# Reading a nanobody interface with a DtxR-family repressor

The starting design is a 124-residue nanobody whose binding loops sit against a mostly helical face of its target, an iron (metal) dependent repressor of the DtxR family.

Target sequence: MGMKTAGITASKENYLKTILRLKQEKCVVRAIDIATEMNLSRPSVSTALRVLAQEDYIRLDDNRYIDFTPQGLAAALKVQERYDTLYAFLLSLGVSEAVAALDAGRMEHAISDESFSRFKELVAV

Starting nanobody: QVQLVESGGGLVQPGGSLRLSCAASGFIPRYASMNWVRQPPGKGLEWVSAIYWLIDSTYYADSVEGRFTIIRDNDKKMVYLQMTSLKTEDTAVYYCARVEITEIPTNPSVLHPEGQGTQVTVSS

Here is the predicted structure of the unmutated complex.
């Protein structure tokens, strides 16, 4: 019996956040765009995308373009909100932009919903 | 606090078209979805369509897919529902509603209309 944490893995969250960012910048998103953005091999990206599709986070259309399912978009937006909130908070404390981006990117995967809701209250006010 | 005002409803014959508008005032959360929901006579709330503020991802209930189109205009803080091929079953009060990013809009328990709604009546 092993310990099992609830939720989506950090690796999957990074893929979903990357897809979300690319969809804000491009009309269409393909596996090559993700591989370039994340500096990963095409086989690794292809495997990850297959897993995300099997788990109902994404869909591929007939042209191999990537779209979110409702579940996938919710997950992507959740991690994006965590990043943005933590980044803004770190900046408000005087952390440099480069360090704040790095730290927020680490923290976004580790923070619980309960803790994050308190951060949202601090930053939103 | 966002305030939502629906308009554009009316009486239309089956097969007709209407365009509903939802005007938002105040701050619209960057990560939320904006939704159309409806309440048919004597029934509970039914989710119709969603669009996200951050990207142009749209979703539709099976009963309206292919007939309705949700549109946003972020600059004007407007969400529209373009309805075509209307059926008598589409008769309802239509509301727009914000749904938190941690919720899936198809779950009726997360639908909390804030405005007065706009009546759509499809009748010969």
């Amino acid at each position: 019996m092993g310990m099992k944490t609830a939720g989506i893995t950090a690796s999957k969250e990074n893929y979903l956040k990357t897809i979300l960012r690319l969809k804000q910048e491009k009309c269409v998103v393909r596996a090559i765009d993700i591989a370039t953005e994340m500096n990963l091999s095409r086989p690794s990206v292809s495997t990850a995308l297959r897993v995300l599709a099997q788990e109902d986070y994404i869909r591929l259309d007939d042209n191999r373009y990537i779209d979110f399912t409702p579940q996938g978009l919710a997950a992507a937006l959740k991690v994006q909100e965590r990043y943005d909130t933590l980044y803004a908070f770190l900046l408000s404390l005087g952390v440099s932009e480069a360090v704040a981006a790095l730290d927020a990117g680490r923290m976004e995967h580790a923070i619980s919903d309960e803790s994050f809701s308190r951060f949202k209250e601090l930053v939103a006010v | 606090q966002v305030q939502l005002v629906e308009s554009g409803g009316g009486l239309v014959q089956p097969g007709g078209s209407l365009r509903l508008s939802c005007a938002a005032s105040g701050f619209i959360p960057r990560y939320a979805s904006m939704n159309w929901v409806r309440q048919p006579p004597g029934k509970g709330l039914e989710w119709v369509s969603a669009i996200y503020w951050l990207i142009d991802s749209t979703y539709y209930a099976d009963s309206v897919e292919g007939r309705f189109t949700i549109i946003r205009d972020n600059d004007k803080k407007m969400v529209y529902l373009q309805m075509t091929s209307l059926k008598t079953e589409d008769t309802a009060v239509y509301y727009c509603a914000r749904v938190e990013i941690t919720e899936i809009p198809t779950n009726p328990s997360v639908l909390h209309p804030e405005g007065q709604g706009t009546q759509v009546t499809v009748s010969s």

All structures and binding changes here are computed predictions, not laboratory observations. Numbering runs sequentially along each chain and follows no antibody scheme.

The nanobody's Y52, L54 and I55 cover a largely hydrophobic patch formed by target L20, Q24, F68, L73 and L77. On one side, binder Y59 rests on target T69, P70 and L73 and hydrogen-bonds to the backbone of F68. On the other, binder Y31 lies along target Q80, E81 and D84, with a hydrogen bond to D84, while binder I101 meets target L77 and E81. Each variant is made from, and compared with, the best design so far, called the working design.

## 1. Y31I

Would Y31I give a better binder than the starting design? No, it is predicted to give a far worse one. The tyrosine lies along target Q80, E81 and D84 and hydrogen-bonds to D84. Isoleucine has neither the ring nor the hydroxyl, which may explain the loss, although the variant cannot be placed reliably on the target.

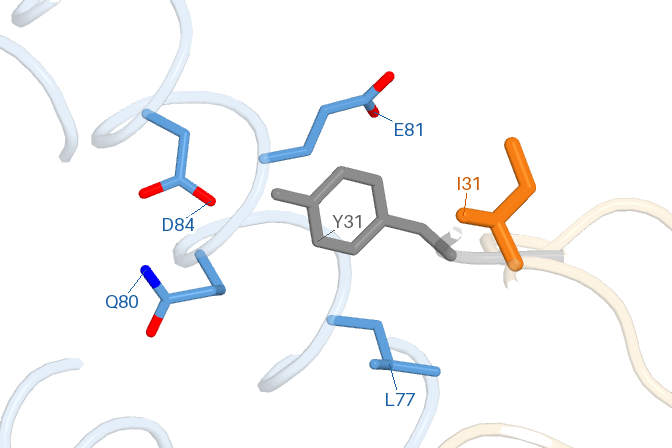
Y31I is shown near target L77, Q80, E81 and D84, with the old side chain gray, the new one orange and target residues blue. Dashes in these pictures mark polar contacts in a single prediction; the text follows the consensus of the predictions, so the two can differ.

## 2. I55L

Does I55L affect how the nanobody binds? It seems to: predicted binding weakens. The isoleucine fits against target L20, Q24, F68 and L73. Leucine is similarly hydrophobic but branches farther from the backbone, so shape probably matters here. Where the leucine would sit is uncertain.

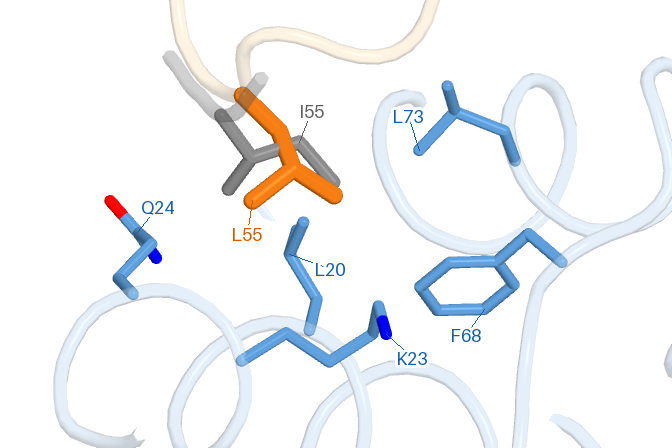
I55L is shown with target L20, K23, Q24, F68 and L73.

## 3. R30S/Y31R

How does R30S/Y31R fare against the working design? It is expected to fare worse. Binder R30 only grazes target D84, whereas Y31 packs against it and hydrogen-bonds to it. Arginine at 31 might seem suited to this acidic surface, but no dependable arrangement emerges, and the effects of the two substitutions cannot be separated.

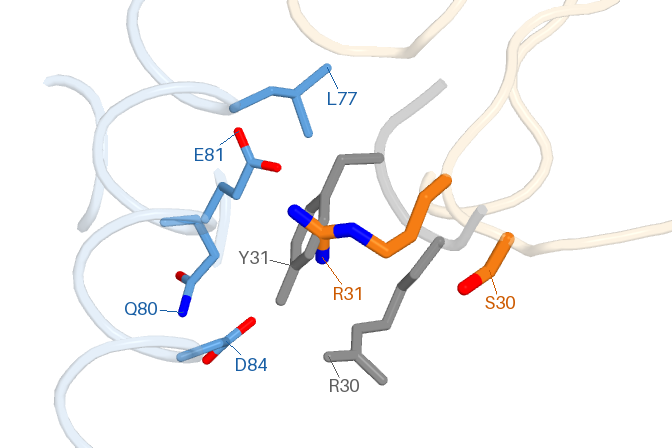
R30S/Y31R is shown with target L77, Q80, E81 and D84.

## 4. Y31W/Y59R

Would you agree that Y31W/Y59R makes a better binder? The prediction disagrees: it binds far worse. Both tyrosines hydrogen-bond to the target, Y31 to D84 and Y59 to the backbone of F68. Replacing them together plausibly disturbs both flanks of the interface, though the modelled complex is too uncertain to show how.

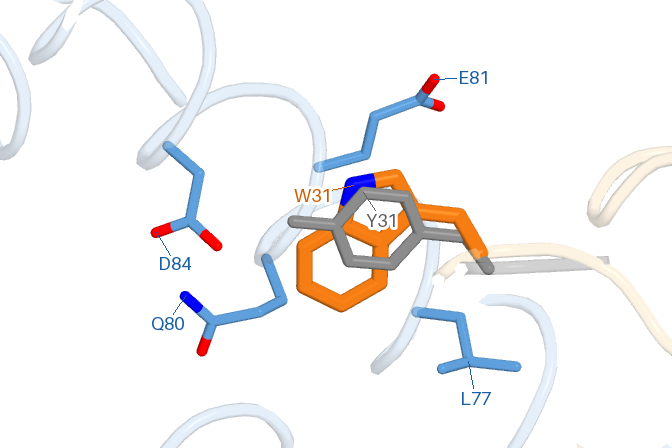
Y31W is shown with target L77, Q80, E81 and D84.

## 5. R30Y

Is it true that R30Y strengthens binding? No, computed binding gets weaker. The arginine makes only glancing contact with target D84, and the tyrosine's placement is unresolved. Losing a positive charge near an acidic surface is one possible cause. The starting sequence remains the working design.

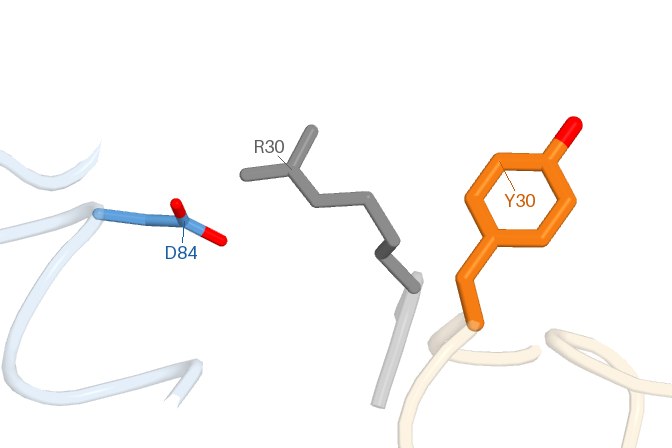
R30Y is shown with target D84.

## 6. T102G

Would choosing T102G give a better binder? Yes, it is predicted to, and this variant becomes the working design. The threonine has no lasting contact with the target, while glycine just reaches target A74 and K78. Elsewhere, binder Y59 gains packing on target F68, and binder Y31 loses its packing on target D84. Removing the side chain may let the loop settle closer to the helix.

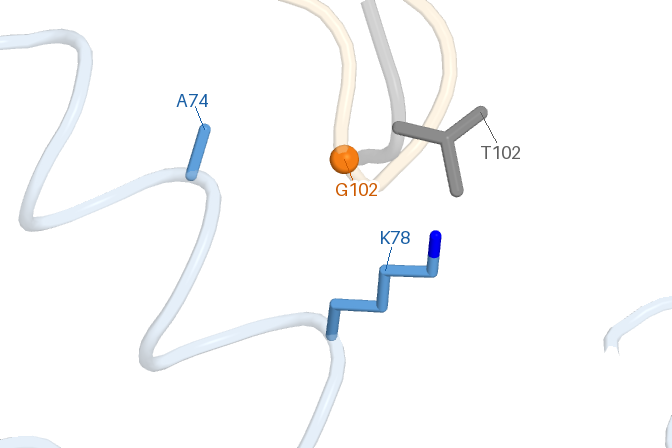
T102G is shown with target A74 and K78.

## 7. G102D

Does G102D make a difference to binding? It appears to: modelled binding weakens. Aspartate brushes target K78 without forming a salt bridge and no longer reaches A74, while binder Y59 loses its packing on target F68. A nearby opposite charge apparently does not make up for giving up glycine.

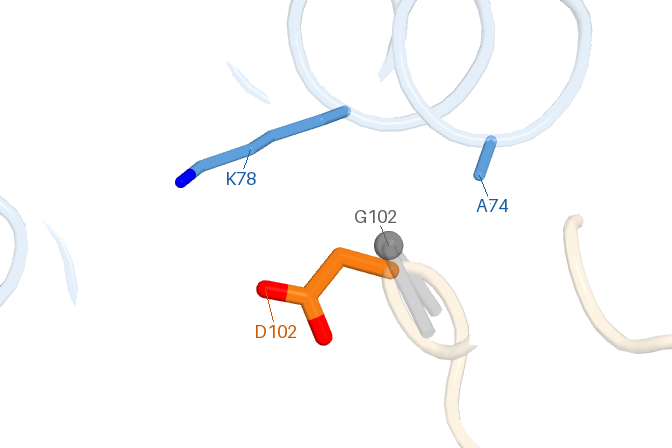
G102D is shown with target A74 and K78.

## 8. I55V/G102L

How does I55V/G102L compare with the working design? It fares far worse in the prediction. Binder I55 spans target L20, K23, Q24, F68 and L73, but the shorter valine keeps only L73. Leucine at 102 leans on target K78, while binder Y31, Y59 and I104 lose packing on target L77, F68 and P70, respectively. Either substitution, or both, could be responsible.

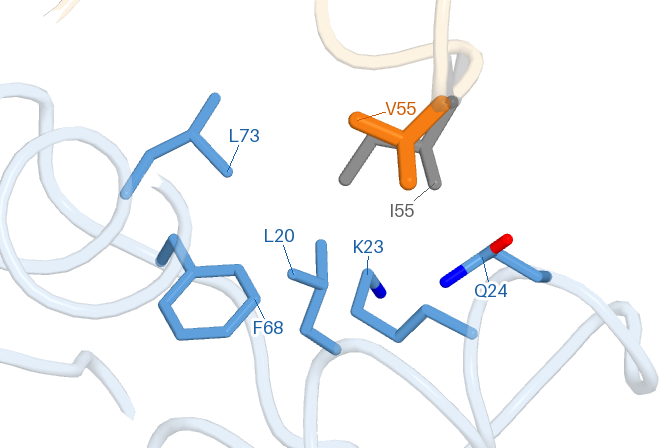
I55V is shown with target L20, K23, Q24, F68 and L73.

## 9. I101K

Is it fair to claim that I101K improves the binder? No, it is predicted to bind far worse. Lysine keeps the packing on target E81 and adds a salt bridge to it, but leaves L77 and comes close to the positive target K120. Binder I104 also loses target P70. Repulsion and lost hydrophobic contact probably outweigh the new charge pair.

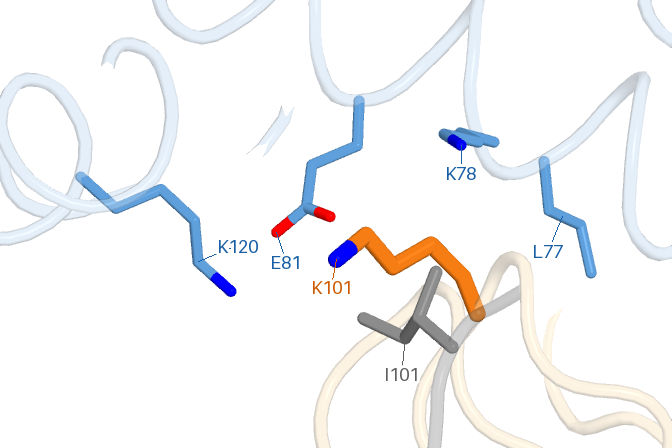
I101K is shown with target L77, K78, E81 and K120.

## 10. P29S

Is it true or false that P29S strengthens binding? It is true in the prediction, and S29 joins G102 in the working design. Neither proline nor serine holds a steady contact here, yet binder Y31 regains packing on target D84, and binder L54 picks up packing on target L77. The benefit looks indirect, perhaps because the loop is freed from proline's backbone constraint.

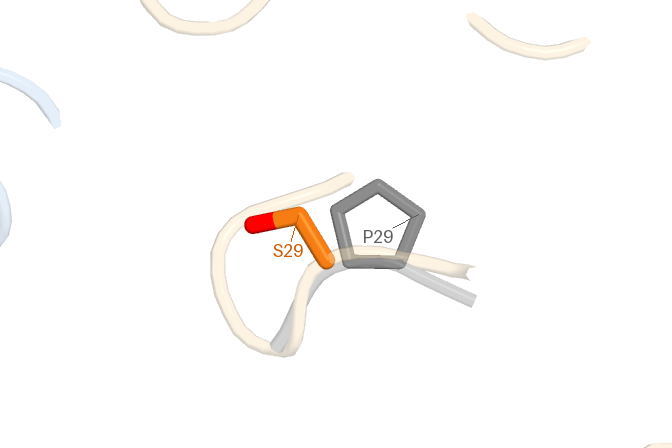
P29S is shown with no target residue near enough to draw.

## 11. L54I

Would L54I yield a better binder than the working design? No, a worse one is expected. Leucine reaches target L20, Q24 and L77, whereas isoleucine retains only L77. As at binder position 55, moving a branch seems to spoil the fit even when size is unchanged.

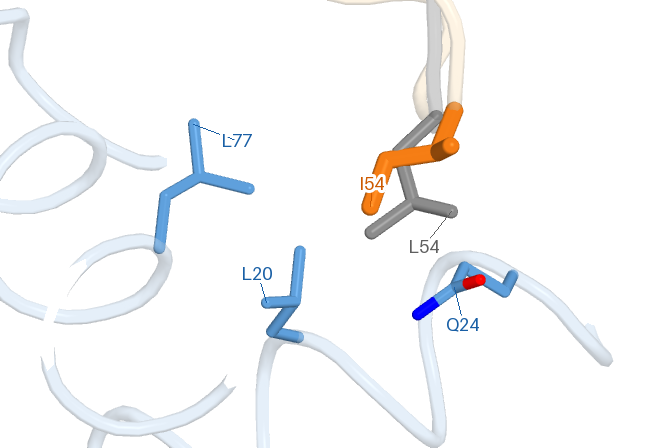
L54I is shown with target L20, Q24 and L77.

## 12. I101P

Does I101P affect binding? It doesn't appear to: predicted binding is about the same, and the working design keeps I101. Both residues rest against target E81, which suggests that proline can supply what isoleucine contributes in this setting.

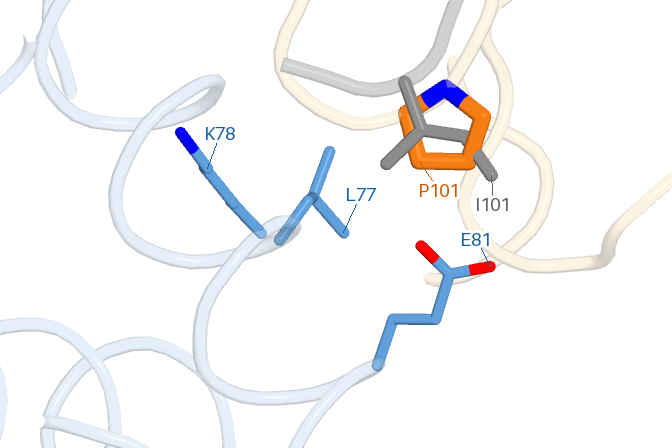
I101P is shown with target L77, K78 and E81.

## 13. G102R

How does the G102R variant fare? It is computed to bind far worse. Arginine trades glycine's light contact with target A74 and K78 for a salt bridge to target D113. Binder I101 gains packing on target L77 and K78, but binder I104 loses target P70. The long side chain may rearrange the loop at a cost the new contacts cannot repay.

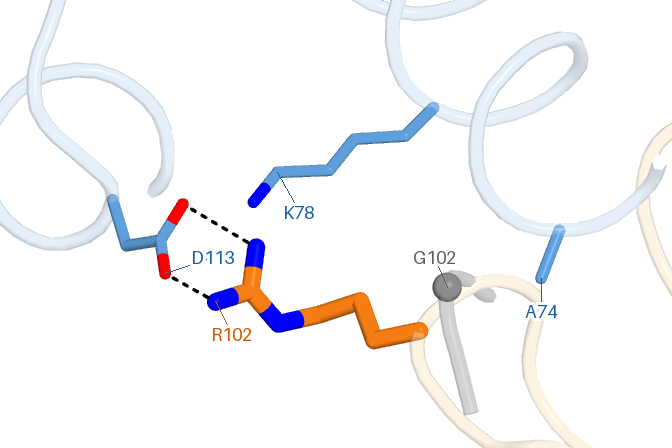
G102R is shown with target A74, K78 and D113.

## 14. S57I/I101A

Would you agree that S57I/I101A binds better than the working design? The prediction agrees, and both substitutions are carried forward. Isoleucine at 57 packs against target L73, which serine only skims. Alanine at 101 contacts target L77, where isoleucine meets E81.

Binder G102 now forms a backbone-to-backbone hydrogen bond with target A74, and binder Y59 adds a hydrogen bond to the backbone of target T69. In exchange, binder Y31, L54 and I55 lose packing on target L77, L20 and F68, respectively. A closer-seated loop may explain the gain, but neither substitution can be credited alone.

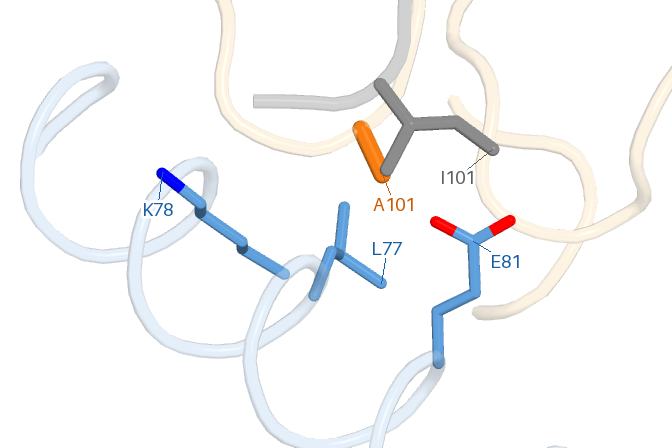
I101A is shown with target L77, K78 and E81.

## 15. R30Y/G102Y

Is it true that R30Y/G102Y tightens binding? No, predicted binding gets far weaker. In the working design, R30 forms a salt bridge with target D84, and tyrosine there finds no stable contact. Tyrosine at 102 packs against target K78 but loses the backbone hydrogen bond to A74. Both losses may count, in line with earlier variants at these positions.

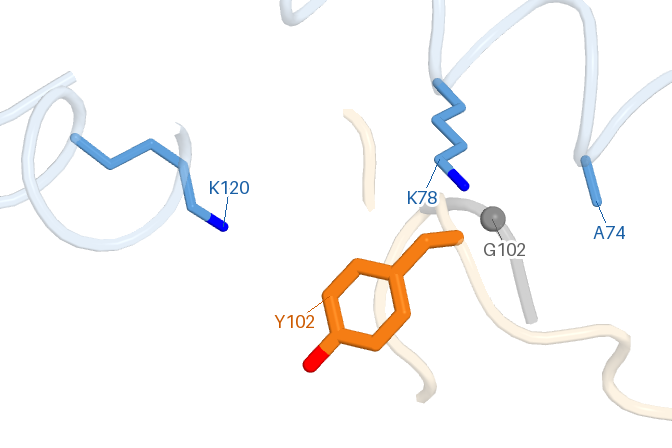
G102Y is shown with target A74, K78 and K120.

## 16. Y52H

Would Y52H make a better binder? No, it is modelled as a worse one. Histidine keeps tyrosine's contacts with target L73 and L77, so the cause may lie around it. Binder I55 loses target L20 and Q24, binder Y59 loses its hydrogen bond to target F68, and binder E100 approaches the like-charged target E81. Added packing of binder F27 on target A124 and binder L54 on target L20 apparently does not compensate.

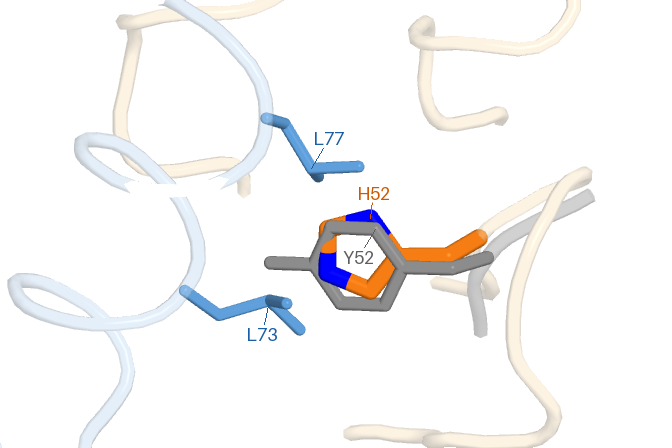
Y52H is shown with target L73 and L77.

## 17. I57Y/Y59K

Does I57Y/Y59K change how well the nanobody binds? It seems to: computed binding weakens. Position 57 still packs against target L73, but lysine at 59 merely brushes target P70, giving up the tyrosine's packing and its hydrogen bonds to the F68 and T69 backbone. That is the likelier cause, though it is not tested alone. Binder F27 and L54 gain contact with target V125 and L20, respectively, without rescuing the variant.

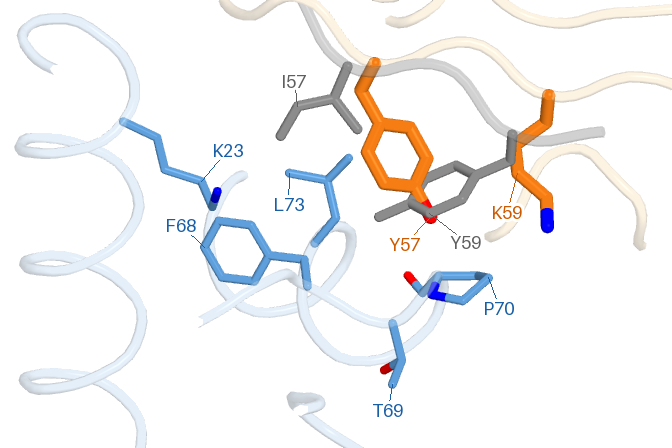
I57Y/Y59K is shown with target K23, F68, T69, P70 and L73.

## 18. S29G/A101L

Is it fair to call S29G/A101L an improvement? No, it is predicted to bind far worse. Glycine at 29 loses serine's faint contact with target E81, and leucine at 101 meets E81 in place of alanine's contact with target L77. Binder G102 loses its hydrogen bond to target A74, and binder Y31 its packing on target D84. Bulk at 101 may lift the loop away, though added flexibility at 29 could also contribute.

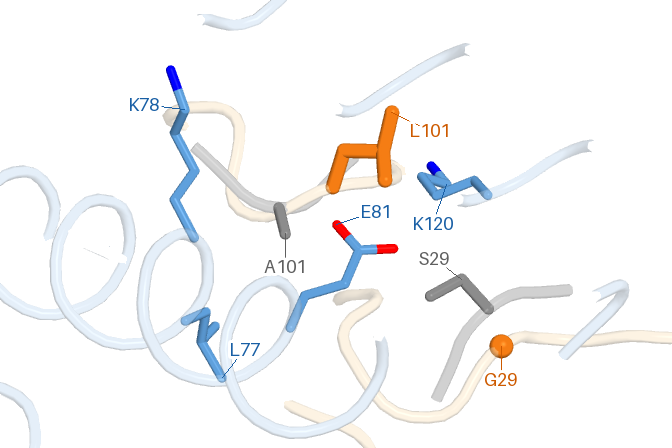
S29G/A101L is shown with target L77, K78, E81 and K120.

## What this target wants from a binder

The best design overall is variant 14, which differs from the start by P29S/S57I/I101A/T102G. It is predicted to bind far better than the start, and its interface is modelled with confidence.

Final nanobody: QVQLVESGGGLVQPGGSLRLSCAASGFISRYASMNWVRQPPGKGLEWVSAIYWLIDITYYADSVEGRFTIIRDNDKKMVYLQMTSLKTEDTAVYYCARVEAGEIPTNPSVLHPEGQGTQVTVSS

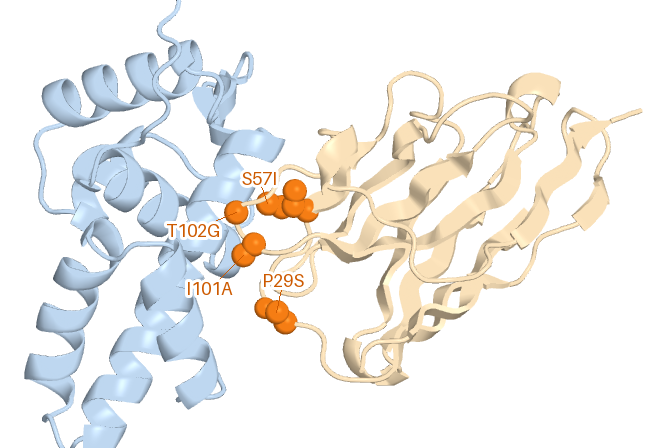
The whole final complex is shown with the target pale blue, the binder pale orange and the side chains that differ from the start as orange spheres.

The predictions favor tyrosines at binder positions 31 and 59, each combining packing with hydrogen bonding, the first to target D84 and the second to the backbone of target F68 and T69. Arginine is preferred to tyrosine at binder position 30, where it pairs with target D84, and serine to proline at 29, probably through loop shape.

Between the tyrosines, they favor well-fitted hydrophobic side chains: binder Y52 on target L73 and L77, L54 on target L77, I55 on target L20, K23 and Q24, and I57 on target L73. Even exchanging leucine and isoleucine at 54 or 55 weakens predicted binding.

In the loop facing target A74, they favor glycine at 102, with binder I104 resting on target P70 and Q71. Alanine suits 101, although its benefit appears only together with I57. The predictions argue against lysine at 101 and against bulky or charged residues at 102, even when these bring a new salt bridge.